# Nanobody designs against a Ruania ECF sigma factor

The target is an ECF-subfamily RNA polymerase sigma-70 factor from Ruania, possibly a single domain of it.

Target sequence: MDSPDAELMRRTRNGDKQAFEEIVRRHGPAMYRFGLRMLRDEDVVRDCVQDAFVAAWEGAERFRGEAAVKTWLFSIMANKVRRQLRVRGRELTMEFDEAALREPPQHGPERRAIAGTMMGELEQALDELPLAQRACWILYEVEGLSYDRIAQIQGMTVDAVRGSIYRGRQALERRLEAWR

The site combines a charged, largely helical surface with a short strand and its flanking loops. The binder is a 125-residue nanobody, numbered sequentially rather than by an antibody scheme.

Starting binder: DVQLVESGGGSVQAGGSLRLSCAASGKTFSIKAMGWFRQAPGKEREGVAAGNTRSGTLYYADSVKGRFTVSLDNAENTVYLQMNSLKPEDTALYYCAAGTVDPRSRGRRIKFFYWGQGTQVTVSS

The binder's CDR3 pairs with the target backbone at Leu92, Met94 and Phe96, while CDR1 faces the acidic target residues Asp43, Asp47 and Asp51. All structures and outcomes here are predictions, with no experimental measurements behind them. Each design is built from and compared with the reference, the best design up to that point.

## Design 1: p.Phe112Lys

In CDR3, Phe112 forms a backbone hydrogen bond with target Leu92 and rests against Met94. Once lysine takes its place, the binder is predicted to bind far more loosely. No reliable pose emerges, but a charged side chain probably suits this hydrophobic patch poorly.

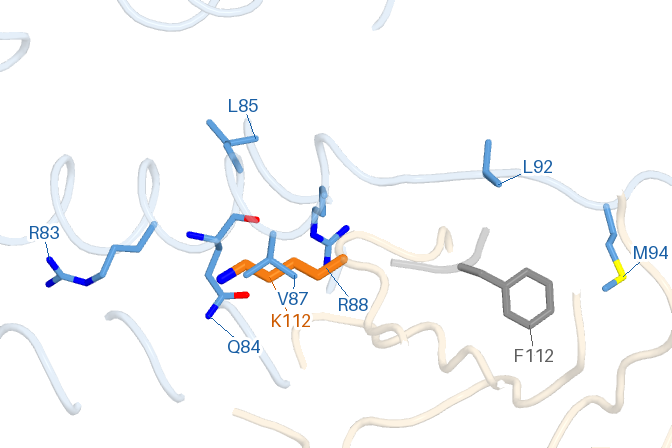
p.Phe112Lys laid onto the earlier pose, with the old side chain gray, the new one orange, and target residues including Leu92 and Met94 blue. Here and below, any dashes link polar atoms that lie close in one sampled model; only those that persist from model to model count as bonds in the text.

## Design 2: p.Ile110Tyr

Ile110, also in CDR3, pairs with the backbone of target Met94 and touches Phe96. The predicted effect of tyrosine on binding is favorable, and this design becomes the reference. Tyr110 keeps the same partners, so the gain may come from a better fit between its ring and Phe96.

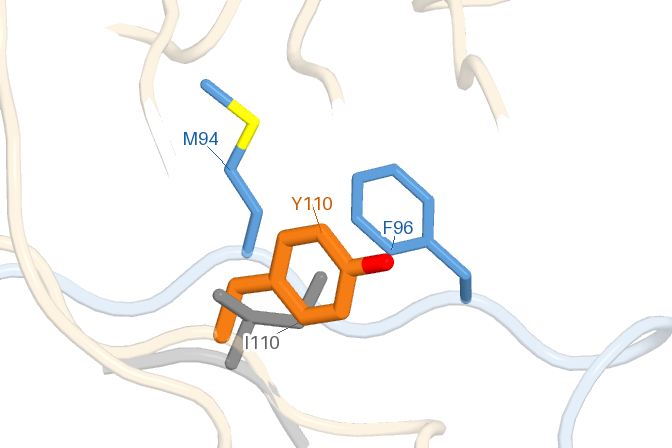
p.Ile110Tyr beside target Met94 and Phe96.

## Design 3: p.Thr100Leu

CDR3 residue Thr100 only grazes target Asp41. When leucine is introduced, modelled binding is weakened, and the reference stands. Leu100 presses against Asp41, possibly shielding the carboxylate from water without offering a hydrogen bond.

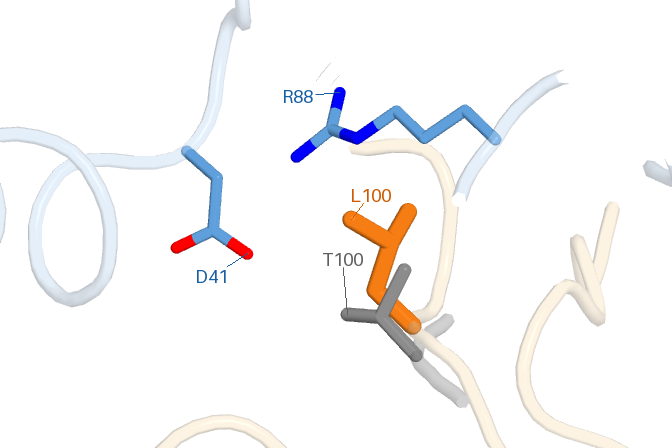
p.Thr100Leu near target Asp41 and Arg88.

## Design 4: p.Phe29Trp

Phe29 in CDR1 lies against target Asp43 and Asp47. With tryptophan in place, the binder is expected to bind more loosely, so the reference is unchanged. Trp29 meets the same aspartates, and the contacts do not explain the loss.

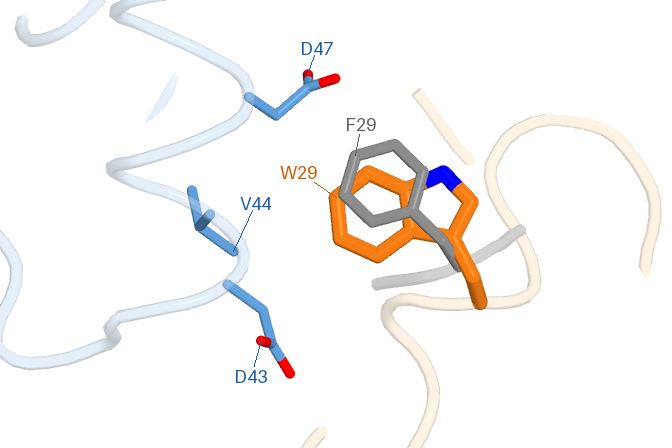
p.Phe29Trp with target Asp43, Val44 and Asp47.

## Design 5: p.Ala50Pro/p.Thr100Ile/p.Phe112Tyr

Ala50 in CDR2 touches target Met94, Thr100 skims Asp41, and Phe112 contacts Leu92 and Met94. The computed effect of replacing all three is unfavorable.

The pose shifts: Pro50 meets target Phe96, Ile100 meets Arg88, and Tyr112 bonds to the backbone of Met94 instead of Leu92. Some contacts appear elsewhere, but framework Phe37 and Arg45 leave target Leu92, and binder Arg104 loses its salt bridge to Asp127. The slipped strand pairing may be the cost, though no one replacement can be blamed.

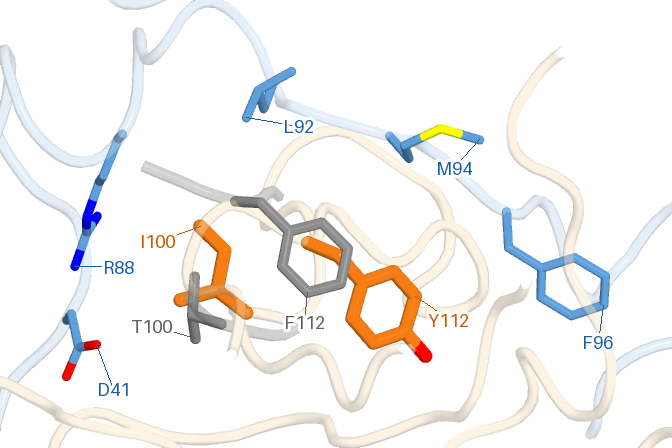
p.Phe112Tyr and p.Thr100Ile among target Asp41, Arg88, Leu92, Met94 and Phe96.

## Design 6: p.Ala50Ser/p.Arg106Ser/p.Arg109Thr

Ala50 sits on target Met94. In CDR3, Arg106 touches target Pro105, while Arg109 lies against Thr93 and forms a salt bridge with Glu95. When these replacements enter the reference, predicted binding is weakened. Ser50 still meets Met94, but Ser106 only brushes target Glu103 and Thr109 scarcely reaches the strand. Losing the arginines' reach and charge is a plausible cause.

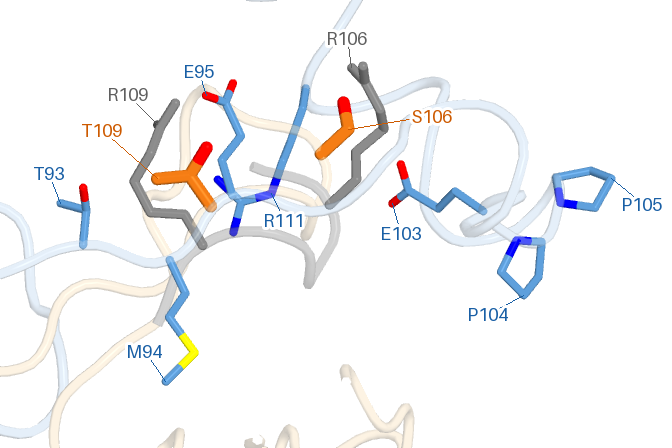
p.Arg109Thr and p.Arg106Ser with target residues including Thr93, Glu95, Glu103 and Pro105.

## Design 7: p.Ser30Ala/p.Ala50Leu/p.Arg109Phe

Ser30 in CDR1 lightly touches target Val44, Ala50 contacts Met94, and Arg109 engages Thr93 and Glu95. Once all three are replaced, the binder is predicted to bind far more loosely. The complex has no dependable pose. Leucine might crowd Met94, but its effect cannot be separated from the others.

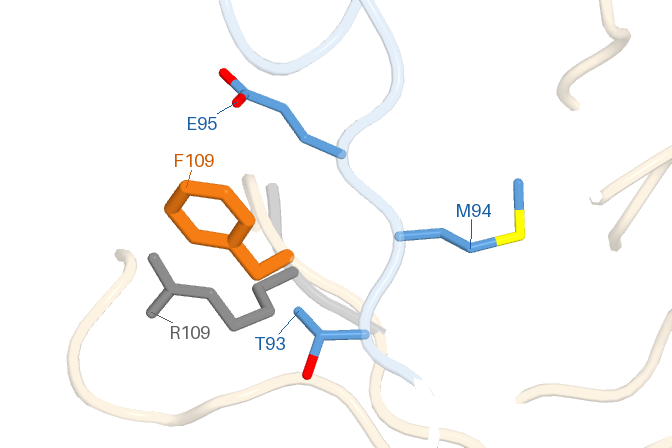
p.Arg109Phe beside target Thr93, Met94 and Glu95.

## Design 8: p.Arg109Leu

Here Arg109, the partner of target Thr93 and Glu95, is replaced alone. The computed effect on binding is essentially null, and the reference keeps arginine. Leu109 lies against both residues, suggesting that packing can stand in for the salt bridge in this pose.

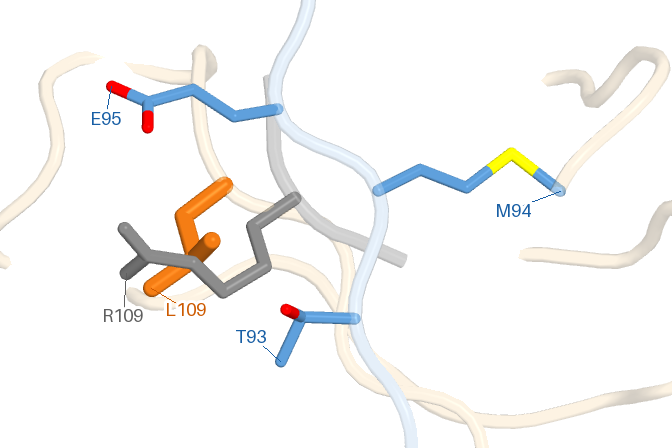
p.Arg109Leu beside target Thr93, Met94 and Glu95.

## Design 9: p.Ala50Thr/p.Arg104Ala/p.Tyr114Asn

Ala50 touches target Met94, while in CDR3 Arg104 pairs with target Asp127 and Tyr114 covers Val87. When the three replacements are introduced, modelled binding is greatly weakened. No trustworthy pose results. A lost salt bridge, a lost ring and crowding near Met94 could each contribute.

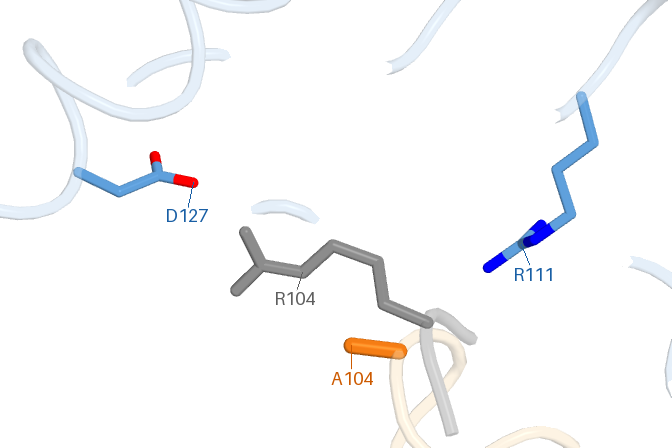
p.Arg104Ala laid onto the earlier pose, near target Arg111 and Asp127.

## Design 10: p.Arg54Lys/p.Tyr59His/p.Tyr110Phe

In CDR2, Arg54 forms a salt bridge with target Asp43, and Tyr59 joins CDR3's Tyr110 against target Phe96. With these replacements in place, the binder is expected to bind about as before, and the reference stands. Lys54 has no lasting target contact, while His59 and Phe110 keep their predecessors' partners. This suggests that the hydroxyl of Tyr110 is dispensable, although opposing effects could cancel.

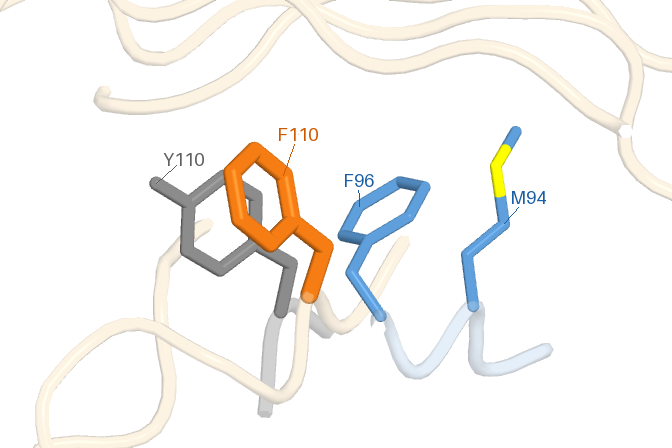
p.Tyr110Phe with target Met94 and Phe96.

## Design 11: p.Phe29Ser/p.Arg104Ser/p.Tyr110Ile

Phe29 rests on target Asp43 and Asp47, Arg104 pairs with Asp127, and Tyr110 engages Met94 and Phe96. The predicted effect of this combination is strongly unfavorable. The binder cannot be placed with confidence. Returning to Ile110 presumably gives up the earlier gain, and the serines may be too short to preserve the other contacts.

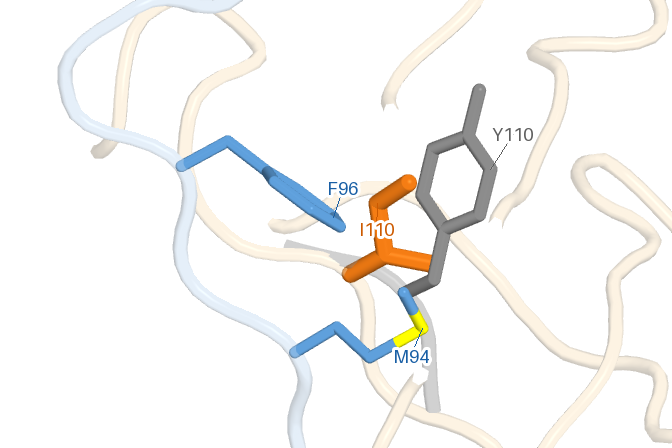
p.Tyr110Ile with target Met94 and Phe96.

## Design 12: p.Tyr110His

Tyr110 bonds to the backbone of target Met94 and leans on Phe96. When histidine is introduced, computed binding is weakened. His110 keeps both contacts, and binder Thr100 gains a hydrogen bond to target Asp41. The smaller, more polar ring is probably a poorer partner for Phe96 than tyrosine or phenylalanine.

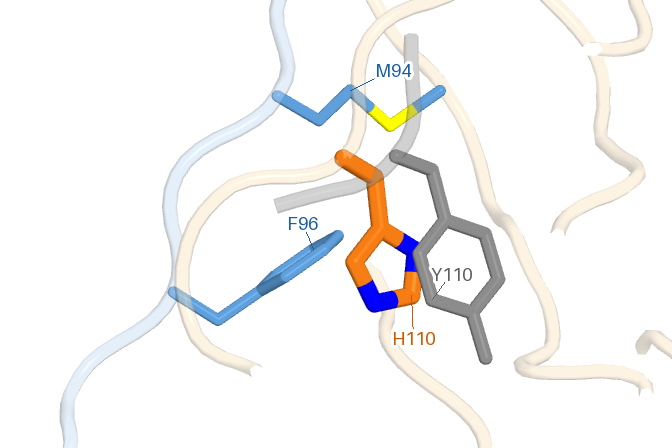
p.Tyr110His with target Met94 and Phe96.

## Design 13: p.Phe29Trp/p.Thr100Leu/p.Arg104Tyr

Phe29 contacts target Asp43 and Asp47, Thr100 just reaches Asp41, and Arg104 forms its salt bridge with Asp127. Once all three are replaced, the binder is predicted to bind far more tightly. This design, which retains Tyr110, becomes the reference.

Tyr104 settles against target Leu36, Arg37, Arg40 and Glu123, Leu100 meets Arg40 and Asp41, and Trp29 moves to Val44. Binder Asp102 gains a salt bridge to target Arg40, and binder Asp1 reaches Val87. Against these gains, binder Lys27 loses target Asp47 and Asp51, and framework Arg45 nears the like charge of target Arg90.

Trp29 and Leu100 were each unfavorable alone, so context matters. Exchanging arginine for tyrosine may let CDR3 close around the positive Arg40, where leucine then becomes useful. However, p.Arg104Tyr is not tested alone, so the credit belongs to the combination.

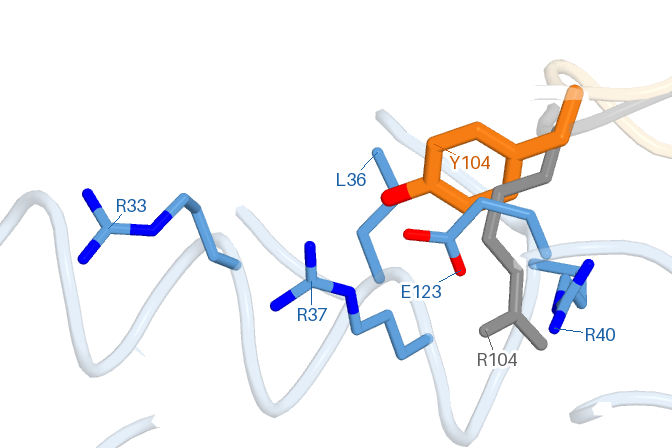
p.Arg104Tyr, with the earlier binder laid onto the variant's pose, among target Arg33, Leu36, Arg37, Arg40 and Glu123.

## Design 14: p.Lys32Glu

Lys32 in CDR1 forms salt bridges with target Asp41 and Asp43. The computed effect of reversing its charge is strongly unfavorable. No credible pose remains, most likely because glutamate repels the aspartates that lysine attracts.

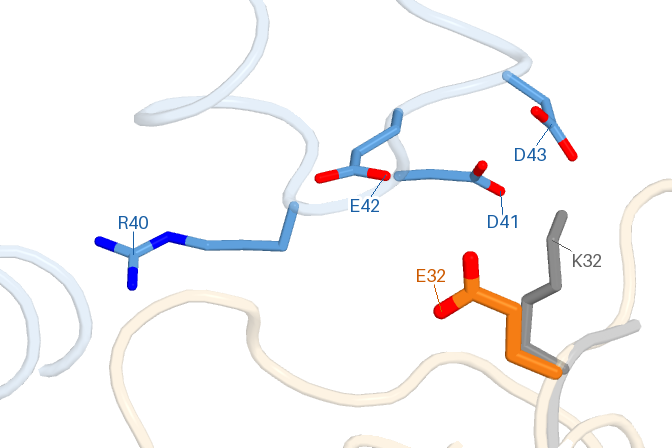
p.Lys32Glu laid onto the earlier pose, near target Arg40, Asp41, Glu42 and Asp43.

## Design 15: p.Leu100Tyr

Leu100 lies against target Arg40 and Asp41. When tyrosine is introduced, predicted binding is greatly weakened. Tyr100 keeps only Arg40. Binder Trp29 gains target Asp47, but Arg109 loses a salt bridge to target Glu128 and Lys111 leaves target Thr93. The larger ring may displace the rest of CDR3.

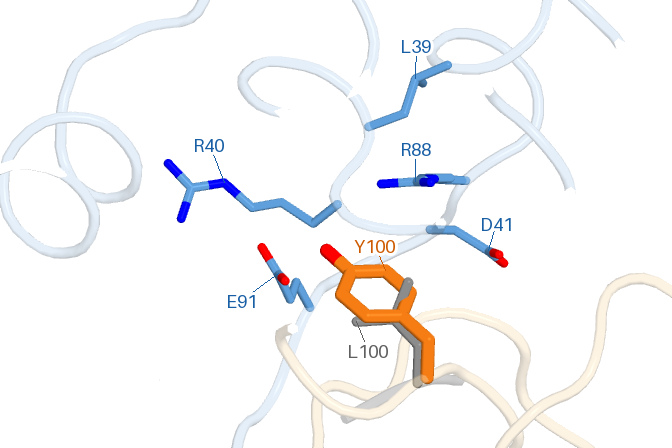
p.Leu100Tyr among target Leu39, Arg40, Asp41, Arg88 and Glu91.

## Design 16: p.Arg109Trp

In this reference, Arg109 bridges target Glu95 and Glu128, close to the like-charged Arg175. With tryptophan in place, the binder is expected to bind far more loosely. Its pose is too uncertain to interpret. Since leucine was tolerated earlier, either tryptophan's bulk or a greater need for charge in this pose could be responsible.

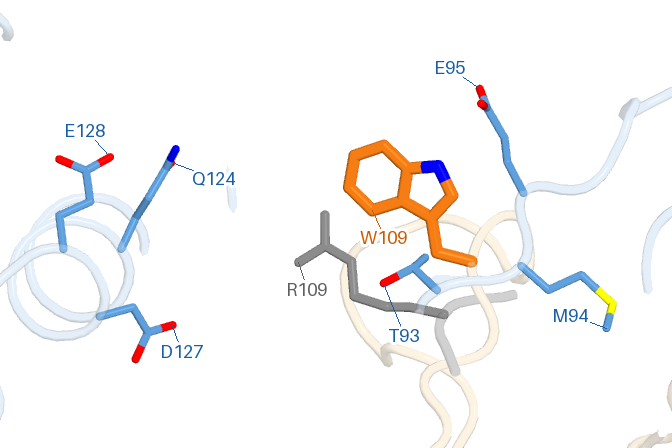
p.Arg109Trp with target residues including Thr93, Glu95 and Glu128.

## Design 17: p.Phe113His

Phe113 in CDR3 rests on target Arg88 and bonds to the backbone of Gly89. The modelled effect of histidine is strongly unfavorable. His113 touches Arg88 and Glu91 but lacks the backbone bond. Binder Arg108, Arg109 and Lys111 also lose target Asp97, Glu128 and Thr93, respectively, suggesting that phenylalanine helps seat this whole stretch.

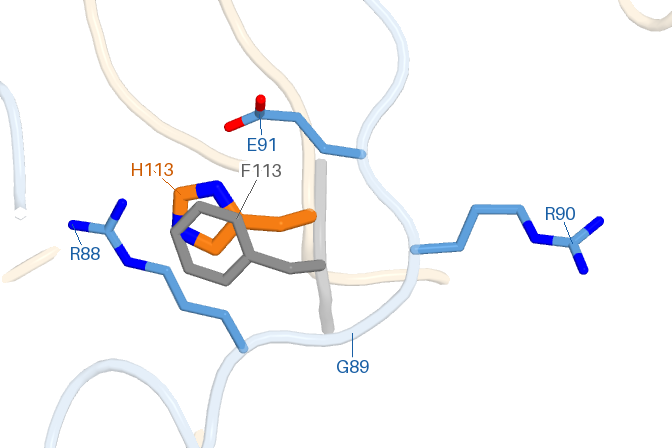
p.Phe113His beside target Arg88, Gly89, Arg90 and Glu91.

## Design 18: p.Leu100Phe

Leu100, in contact with target Arg40 and Asp41, now becomes phenylalanine. When this replacement enters the reference, computed binding is greatly weakened. Phe100 keeps both partners and adds Arg88, and binder Lys32 gains packing against Asp43. However, binder Asp1, Trp29 and Ala50 lose target Val87, Val44 and Phe96, respectively. As with tyrosine, a ring here seems to disturb the wider fit.

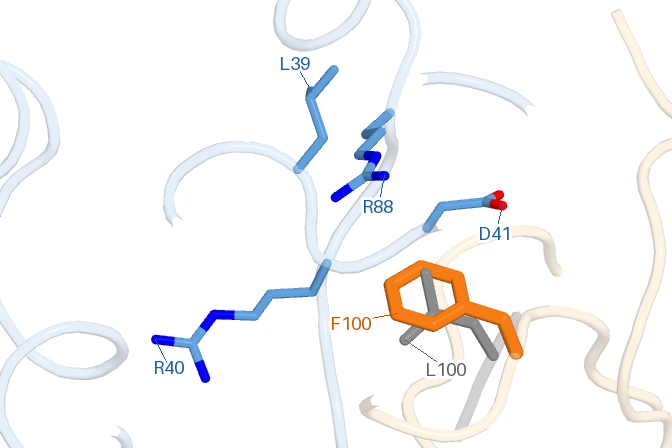
p.Leu100Phe among target Leu39, Arg40, Asp41 and Arg88.

## The final design

The best overall is design 13, which carries p.Phe29Trp/p.Thr100Leu/p.Arg104Tyr/p.Ile110Tyr relative to the start. It is predicted to bind far better than the starting nanobody, with a confidently modelled interface.

Final binder: DVQLVESGGGSVQAGGSLRLSCAASGKTWSIKAMGWFRQAPGKEREGVAAGNTRSGTLYYADSVKGRFTVSLDNAENTVYLQMNSLKPEDTALYYCAAGLVDPYSRGRRYKFFYWGQGTQVTVSS

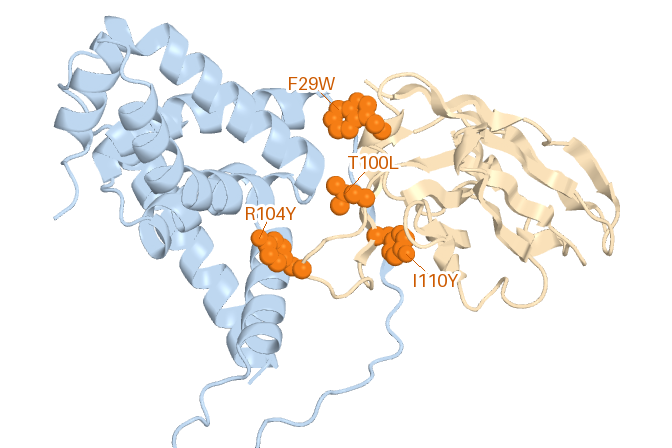
The whole final complex, with the target pale blue, the binder pale orange, and side chains that differ from the start as orange spheres.

## What this target wants from a binder

The predictions favor a CDR3 that pairs with the target backbone, with binder positions 108, 110 and 112 opposite target Phe96, Met94 and Leu92. Position 110 does best with tyrosine, or probably phenylalanine, and phenylalanine is favored at 112 and 113. Binder Phe37, Ala50, Tyr59 and Trp115 cover the same hydrophobic strip.

Around target Arg40, they favor binder Tyr104 and Leu100 beside Asp102, together with Trp29 on target Val44. These three replacements are supported only as a set. Positive side chains suit the acidic patches: binder Lys32 faces Asp41 and Asp43, and Arg109 faces Glu95 and Glu128, although leucine serves at 109 in the earlier pose.

The predictions argue against an acid at binder position 32, lysine at 112, histidine at 110 or 113, tryptophan at 109, and phenylalanine or tyrosine at 100. An added local contact appears to be worth little when it unseats the rest of the interface.